Shaping a two-helix minibinder against a VOC family protein

The starting design is a 69-residue minibinder whose two helices lie against a VOC family protein from Actinomycetota. All structures and binding outcomes here are computed, not measured.

Target: MAYHPFLAFPGNCREAFTRYTEIFGGDLALLANRDAPAGSAPPGANPNAIMHAALTSSAGLLMGADDPSGNFDGQVRGMCVCCTLDDAAKAKRVFDGLAEGGQVQMRLGTTFFSPSFGMCIDRFGTPWMIMVEPQAEA

Starting design: SKKRIRRRYKKQFEKNSKKLLSWLKKKLEKILKKKGIKDGKEYIKSALAHVYKMSARYYEKALEKALKK

Backbone model:
């Protein structure tokens, strides 16, 4: 038994997961509806739409697909993906990469609970929280 | 009739989704083997469930369109 997060997109899942792979690294799997055997793809499916996306890395597994029936207004709500790191320079690169073309909600910076914390919505509408773990106190 | 249309779409969905998921399982198994990943059964189960859900949504939309006339 396992939990795996799943992100739905209005048609740009390939672009999103390609970008996430550039930012996070890891192994990317992308399968489009056209990759399915003749006659097995569901009716009315865009051949280029992604039926299955997965990014696997030491940070975990992120899954996604293009959802033809999703109500998408440009922003995912009621959730975020929290990425915790132990390196401030990497956190800045990750945050800047995700925020590019998107919306910064909270600049990456020092808080009382983290040496580097920030929040953004990426250009695909996915909300992110980037946090550097505080050093253990002696 | 609308009852016959619903039955036809349900049978088509069941038949075609079995074919799709069988292919996807084999495809993902090959991908994991090529990358040297040995313990991907839970990932494959999750992928199959999500593709099944998306396929069902396409069939529901197609059925709704067919029932409008």

The binder's first helix rests on the target's L31, M51 and the stretch from D35 to S40. Its second crosses the target's strands near H52 and M63, then reaches loops containing P42, P43, D67 and P68. Each variant is compared with the working design, the best so far, and substitutions always refer to the binder.

Which way does W23N/K27E/E42R/R57E shift affinity? Downward, by prediction, and the model cannot place the binder reliably. The changes remove the first-helix tryptophan lying against target P37 and M51 and reverse three charges, including the arginine paired with target D67. Lost packing and repulsion are both plausible causes.

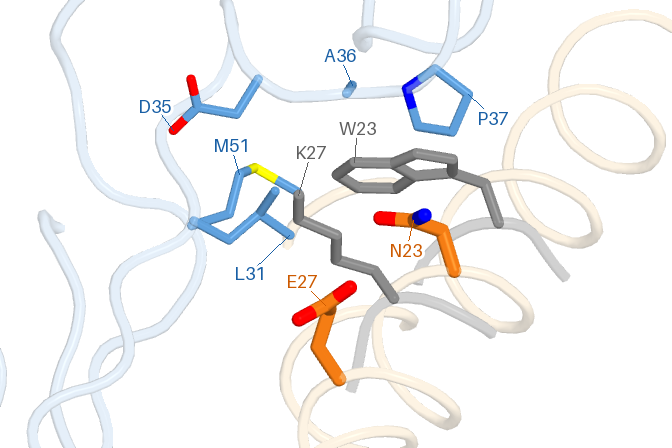
W23N and K27E near target L31, P37 and M51, with old side chains gray, new ones orange and target residues blue. In every panel, a dashed line is a polar contact in that particular model; only those that persist from model to model count as bonds in the text.

Does A62F weaken or strengthen binding? Neither; predicted binding is steady. Late in the second helix, alanine already touches target P43, and the much larger ring finds no additional partner.

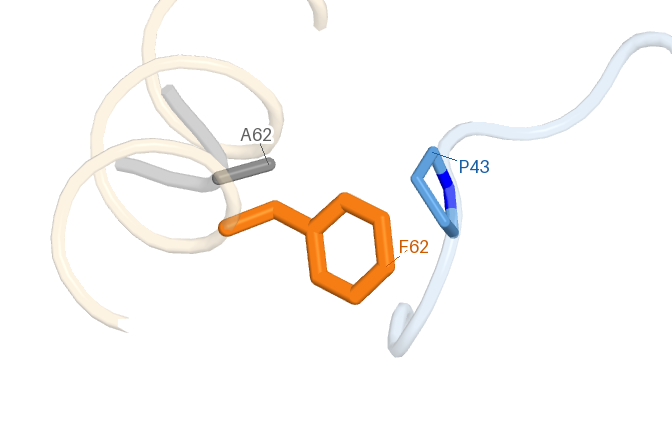
A62F beside target P43.

S55V: keep or toss? Either, as modelled binding hardly moves, so serine stays. Valine turns a glancing second-helix contact with target P42 into nonpolar packing, but binder V51 slips off target M51, perhaps offsetting the gain.

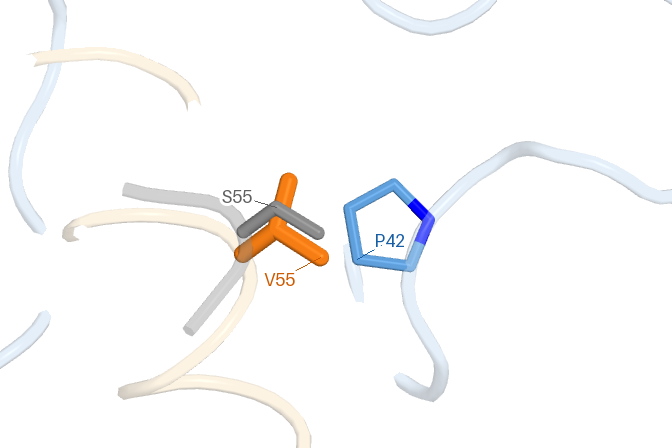
S55V beside target P42.

Does K35M reduce affinity? No, computed affinity stays about level. At the end of the first helix, methionine keeps lysine's contact with target D27 and adds T56. Giving up the charge for a little more packing brings no clear benefit.

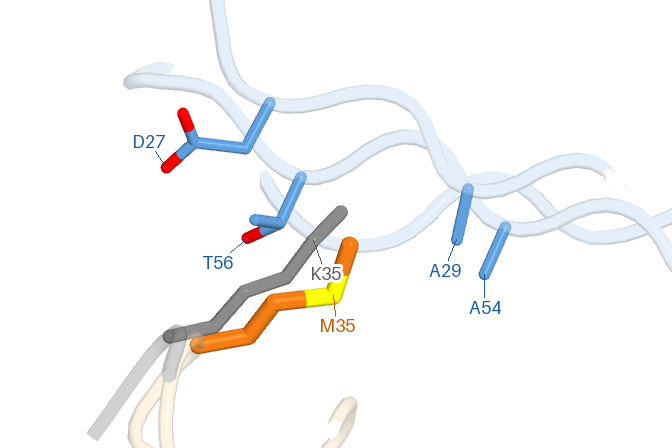
K35M near target D27 and T56, with the old binder overlaid on the new pose.

Is S55A enhancing, neutral or detrimental? Neutral, in the prediction. Like valine, alanine settles against target P42, suggesting that a small nonpolar group fits here but adds little.

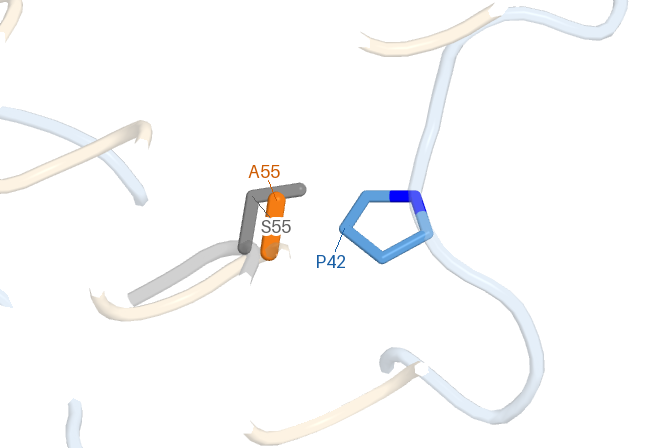
S55A beside target P42.

Is N16S/K35N/E42K/Y59M worse at binding than the working design? Yes, it is predicted to be worse, with no dependable bound arrangement. Binder Y59 had covered target P42 and P43, and aromatic rings suit prolines well. Losing it may matter, but so may the changes facing target S40, D27 and A2.

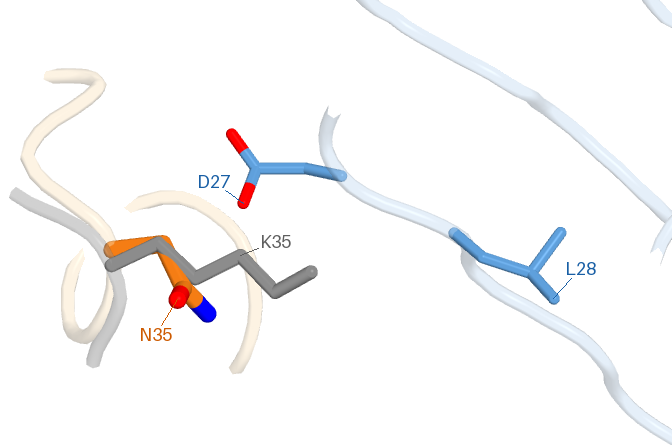
K35N near target D27 and L28, overlaid on the earlier design's pose.

Where does S46L/S55L/Y58I send affinity? It likely drops, and the binder's placement becomes uncertain. On the second helix, S46 had hydrogen-bonded to target H4, while Y58 spanned target P42, G44, A45 and P68. Isoleucine may not cover that span, or the leucines may crowd places that held small serines.

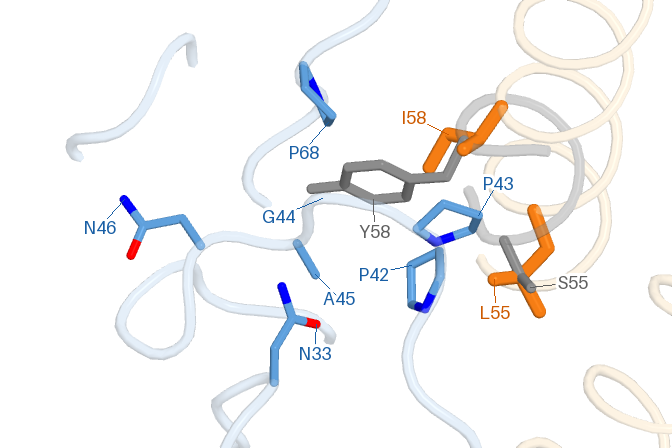
Y58I and S55L near target P42, G44, A45 and P68.

Does V51G/R57W/Y59R strengthen or weaken binding? It weakens predicted binding, leaving no trustworthy pose. These second-helix residues had met target M51, D67 and the P42–P43 pair, respectively. Glycine removes packing and tends to loosen helices, while arginine puts charge beside prolines; either could contribute.

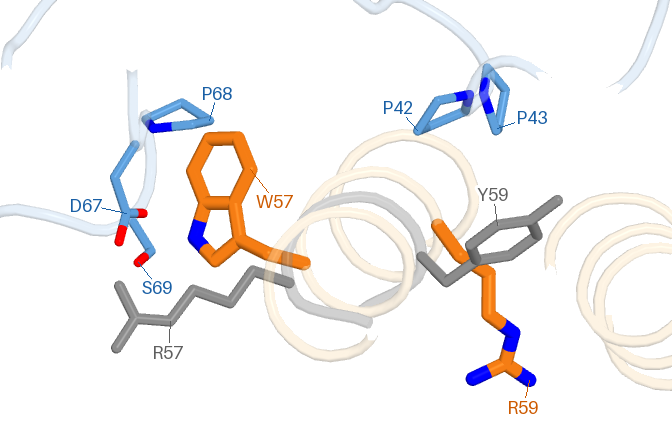
Y59R and R57W near target P42, P43, D67 and P68.

R57W alone: keep or toss? Either; expected binding is essentially unaffected, and arginine stays. Tryptophan trades the salt bridge with target D67 for packing on P68 and S69, while binder H50 picks up a hydrogen bond to that aspartate. The original salt bridge thus seems replaceable, and R57W alone does not explain the previous loss.

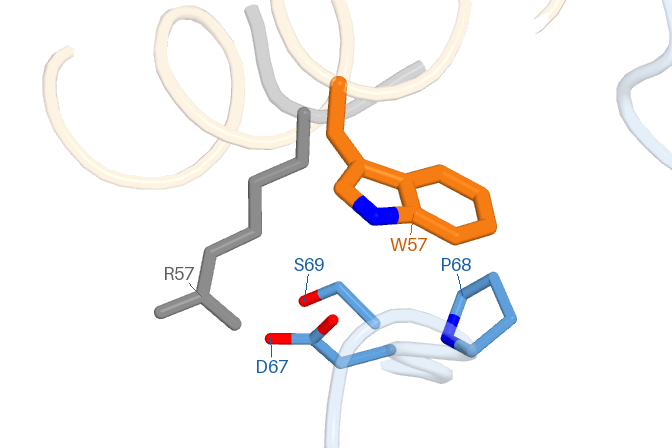
R57W beside target D67, P68 and S69.

Does K27R/Y43M/S46T/K61N lower affinity? No, the model leaves it much as it is. Arginine still lies on target L31. Methionine and threonine give up hydrogen bonds to target H52 and H4 but add packing on M63 and F6, respectively, while asparagine loses hold of the target's P68 backbone. Nonpolar contact may be compensating for the missing bonds.

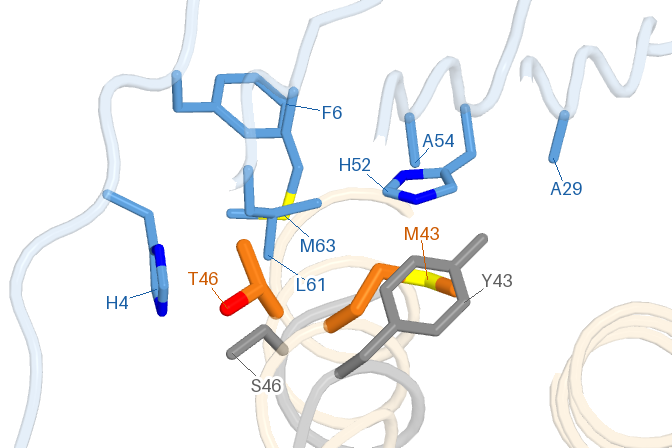
Y43M and S46T near target H4, F6, H52 and M63.

How does N16R/K35Y/S46I/R57F classify: enhancing, neutral or detrimental? Detrimental, as computed, and no convincing complex forms. The old residues lay by target S40, D27, H4 and D67. Since position 57 tolerates tryptophan, added bulk at the other sites is a reasonable suspect, though none is tested alone.

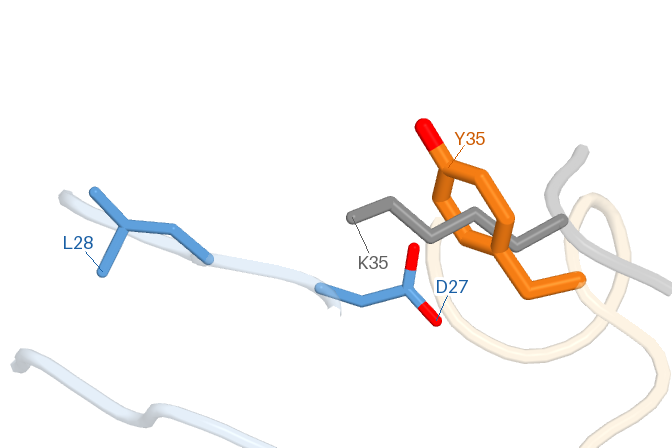
K35Y near target D27 and L28, overlaid on the earlier design's pose.

Is I31F a worse binder than the working design? No, it is predicted to be better, and it becomes the working design. This first-helix isoleucine had no lasting contact, whereas phenylalanine reaches target D27, L28, A29, A54 and T56. The ring probably covers an underused strand surface, where small alanines leave room for it.

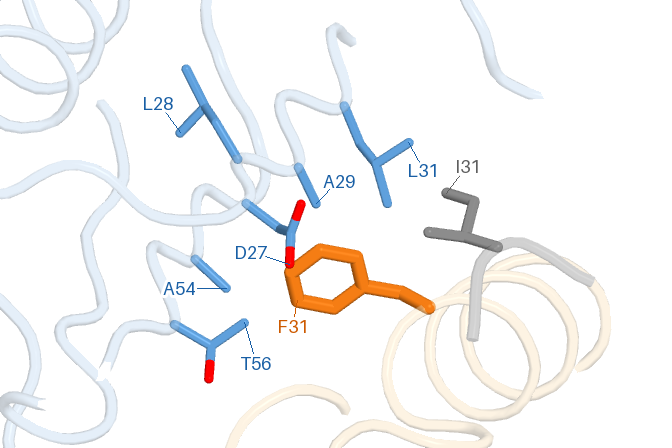
I31F against target D27, L28, A29, A54 and T56.

In which direction does N16A/H50K/M54N/R57I move affinity? Upward, according to the model, so all four carry forward. Alanine trades a hydrogen bond to the target's G39 backbone for packing on S40, and lysine retains contact with target F6. Asparagine and isoleucine leave target D67 and settle on P68, while binder K53 takes over the salt bridge. A better fit along this loop may explain the gain, though the credit cannot yet be divided.

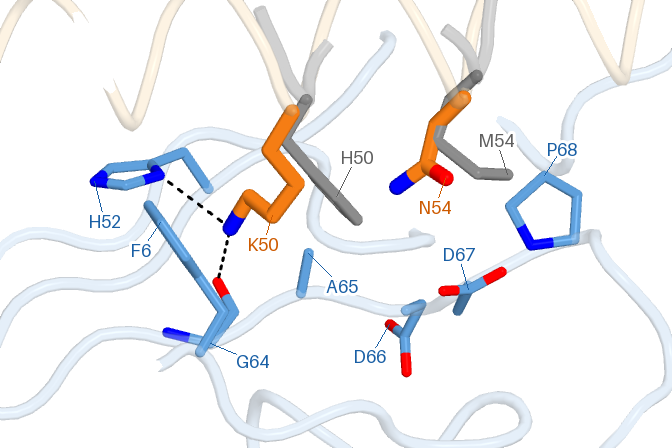
H50K and M54N near target F6, D67 and P68.

Does the reversal N54M weaken or strengthen binding? It weakens predicted binding sharply, so asparagine stays. Methionine returns from target P68 to D67, binder K53 loses its salt bridge, and binder I57 and Y58 come off the proline. In this setting, the longer side chain appears to disturb its neighbours' fit.

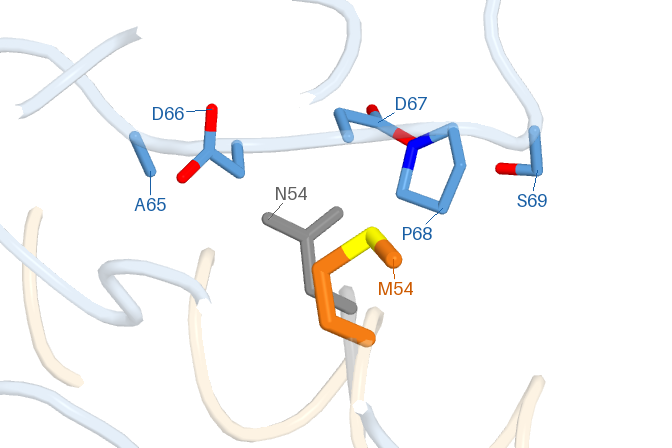
N54M beside target D67, P68 and S69.

K35N/G40R: keep or toss? Keep; modelled binding improves, and both join the working design. Asparagine replaces lysine's salt bridge to target D27 with hydrogen bonds to D27 and T56, which suits this polar strand edge. Arginine makes no lasting target contact but might steady the start of the second helix better than glycine. Neither effect is isolated.

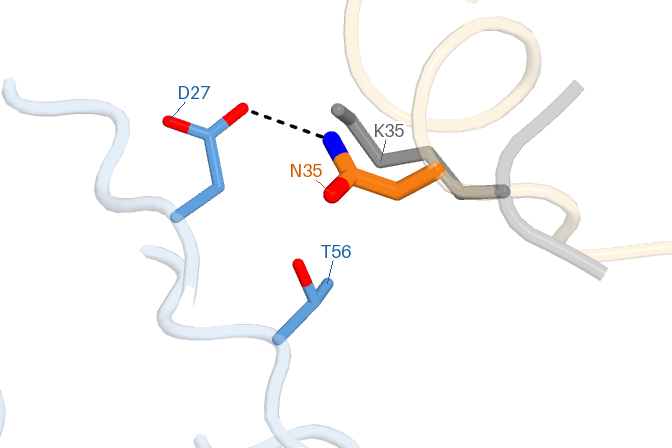
K35N beside target D27 and T56.

Does L24V/Y43L cost affinity? No, predicted affinity is about the same, and the working design stands. Valine firms up a faint first-helix contact with target L31. Leucine meets target H4, L61 and M63 just as tyrosine does, suggesting that this site needs hydrophobic bulk more than a ring.

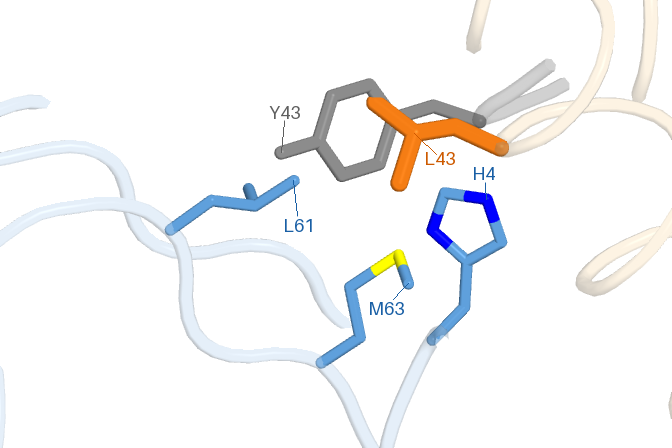
Y43L against target H4, L61 and M63.

Is W23F/V51L/N54D enhancing, neutral or detrimental? Enhancing, by prediction, and all three are carried forward. Phenylalanine keeps tryptophan's partners, including target L31, P37 and M51. Leucine reaches that methionine more fully than valine, and aspartate stays on target P68. Snugger hydrophobic packing is a plausible reason, though the substitutions act together. Binder K53 loses its salt bridge here too, so that pairing seems dispensable.

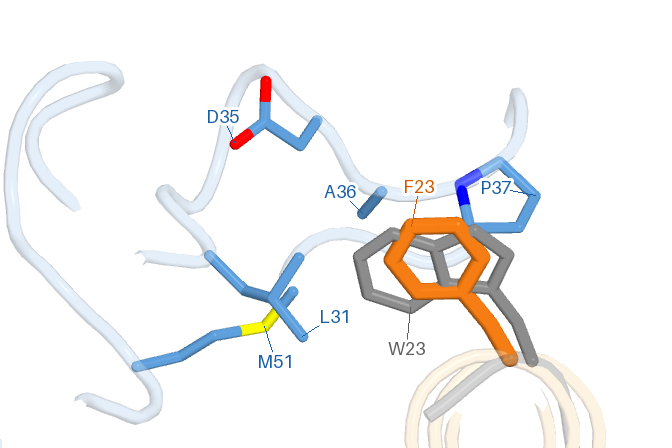
W23F against target L31, D35, A36, P37 and M51.

Is F31R/L51I/D54E/I57T worse than the working design? Yes, far worse in the prediction, and it is set aside. Arginine gains a salt bridge with target D27 but abandons A54 and T56. Isoleucine and threonine remain on target M51 and P68, respectively, while the longer glutamate touches both. Binder F23 also loses some packing. The new polar bonds apparently cannot make up for the lost ring and altered fit.

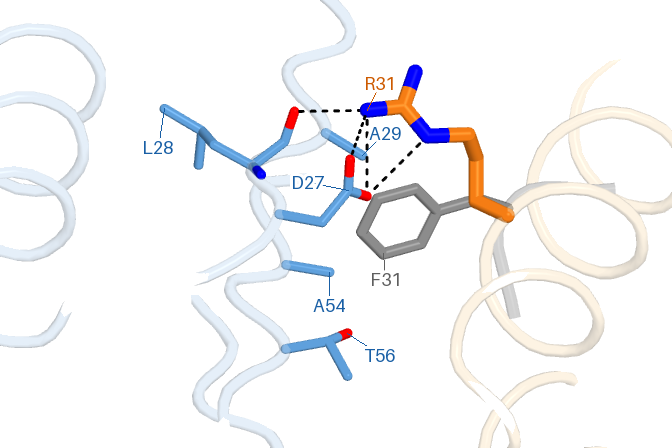
F31R near target D27, L28, A29, A54 and T56.

Which way does A16G/S22K/F23W/D54Q take affinity? Steeply downward, as computed, so none is kept. Glycine only grazes target S40, lysine finds no partner, and binder K61 releases target S69. Tryptophan and glutamine keep their predecessors' partners, so contacts explain little of so large a drop. Glycine's flexibility or renewed length at position 54 may contribute.

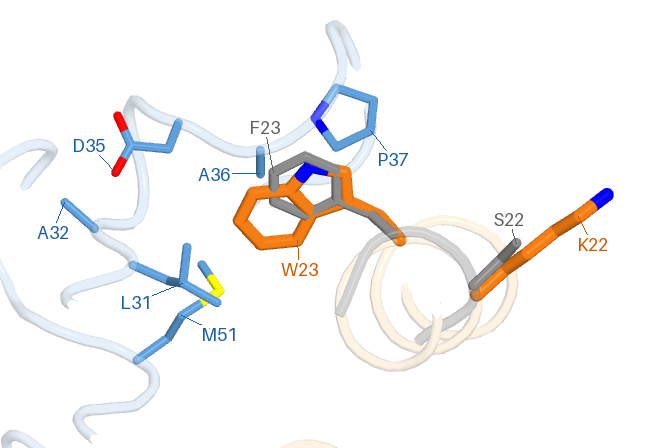
F23W and S22K, shown with target L31, D35, P37 and M51.

The best design overall is the one reached with W23F/V51L/N54D. It carries N16A/W23F/I31F/K35N/G40R/H50K/V51L/M54D/R57I relative to the start, and its predicted binding is far better, with a confidently modelled interface.

Final design: SKKRIRRRYKKQFEKASKKLLSFLKKKLEKFLKKNGIKDRKEYIKSALAKLYKDSAIYYEKALEKALKK

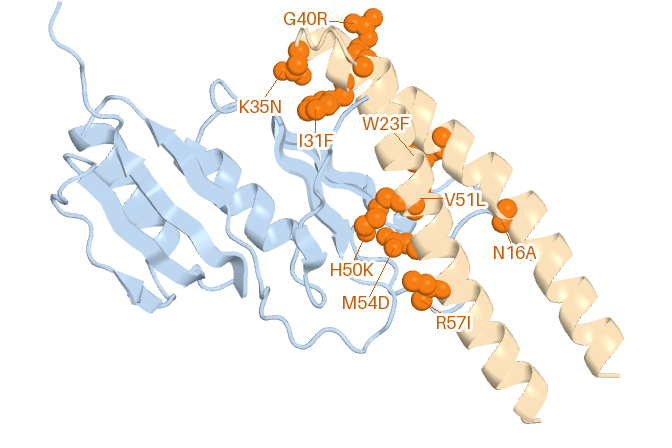
The final complex, with the target pale blue, the binder pale orange and side chains that differ from the start as orange spheres.

For this target, the predictions favor hydrophobic coverage with short polar residues at its edges. The clearest single gain is phenylalanine at binder position 31, over target A29, A54 and T56. An aromatic at binder 23 and leucine at 51 enclose target M51, while position 43 accepts several sizeable hydrophobic residues. Binder Y58 and Y59 cover the target's proline-rich loop, though neither is tested alone.

At the edges, the predictions favor asparagine or aspartate at binder 54, beside target P68, and, less certainly, asparagine at 35, beside target D27 and T56. Salt bridges appear replaceable, and extra packing at binder 55 or 62 offers little. The clearest thing to avoid is methionine at 54 once its neighbours are fitted to the loop. Combined variants also warn against other long side chains there, charge at 31, large residues at 46 and new glycines within the helices.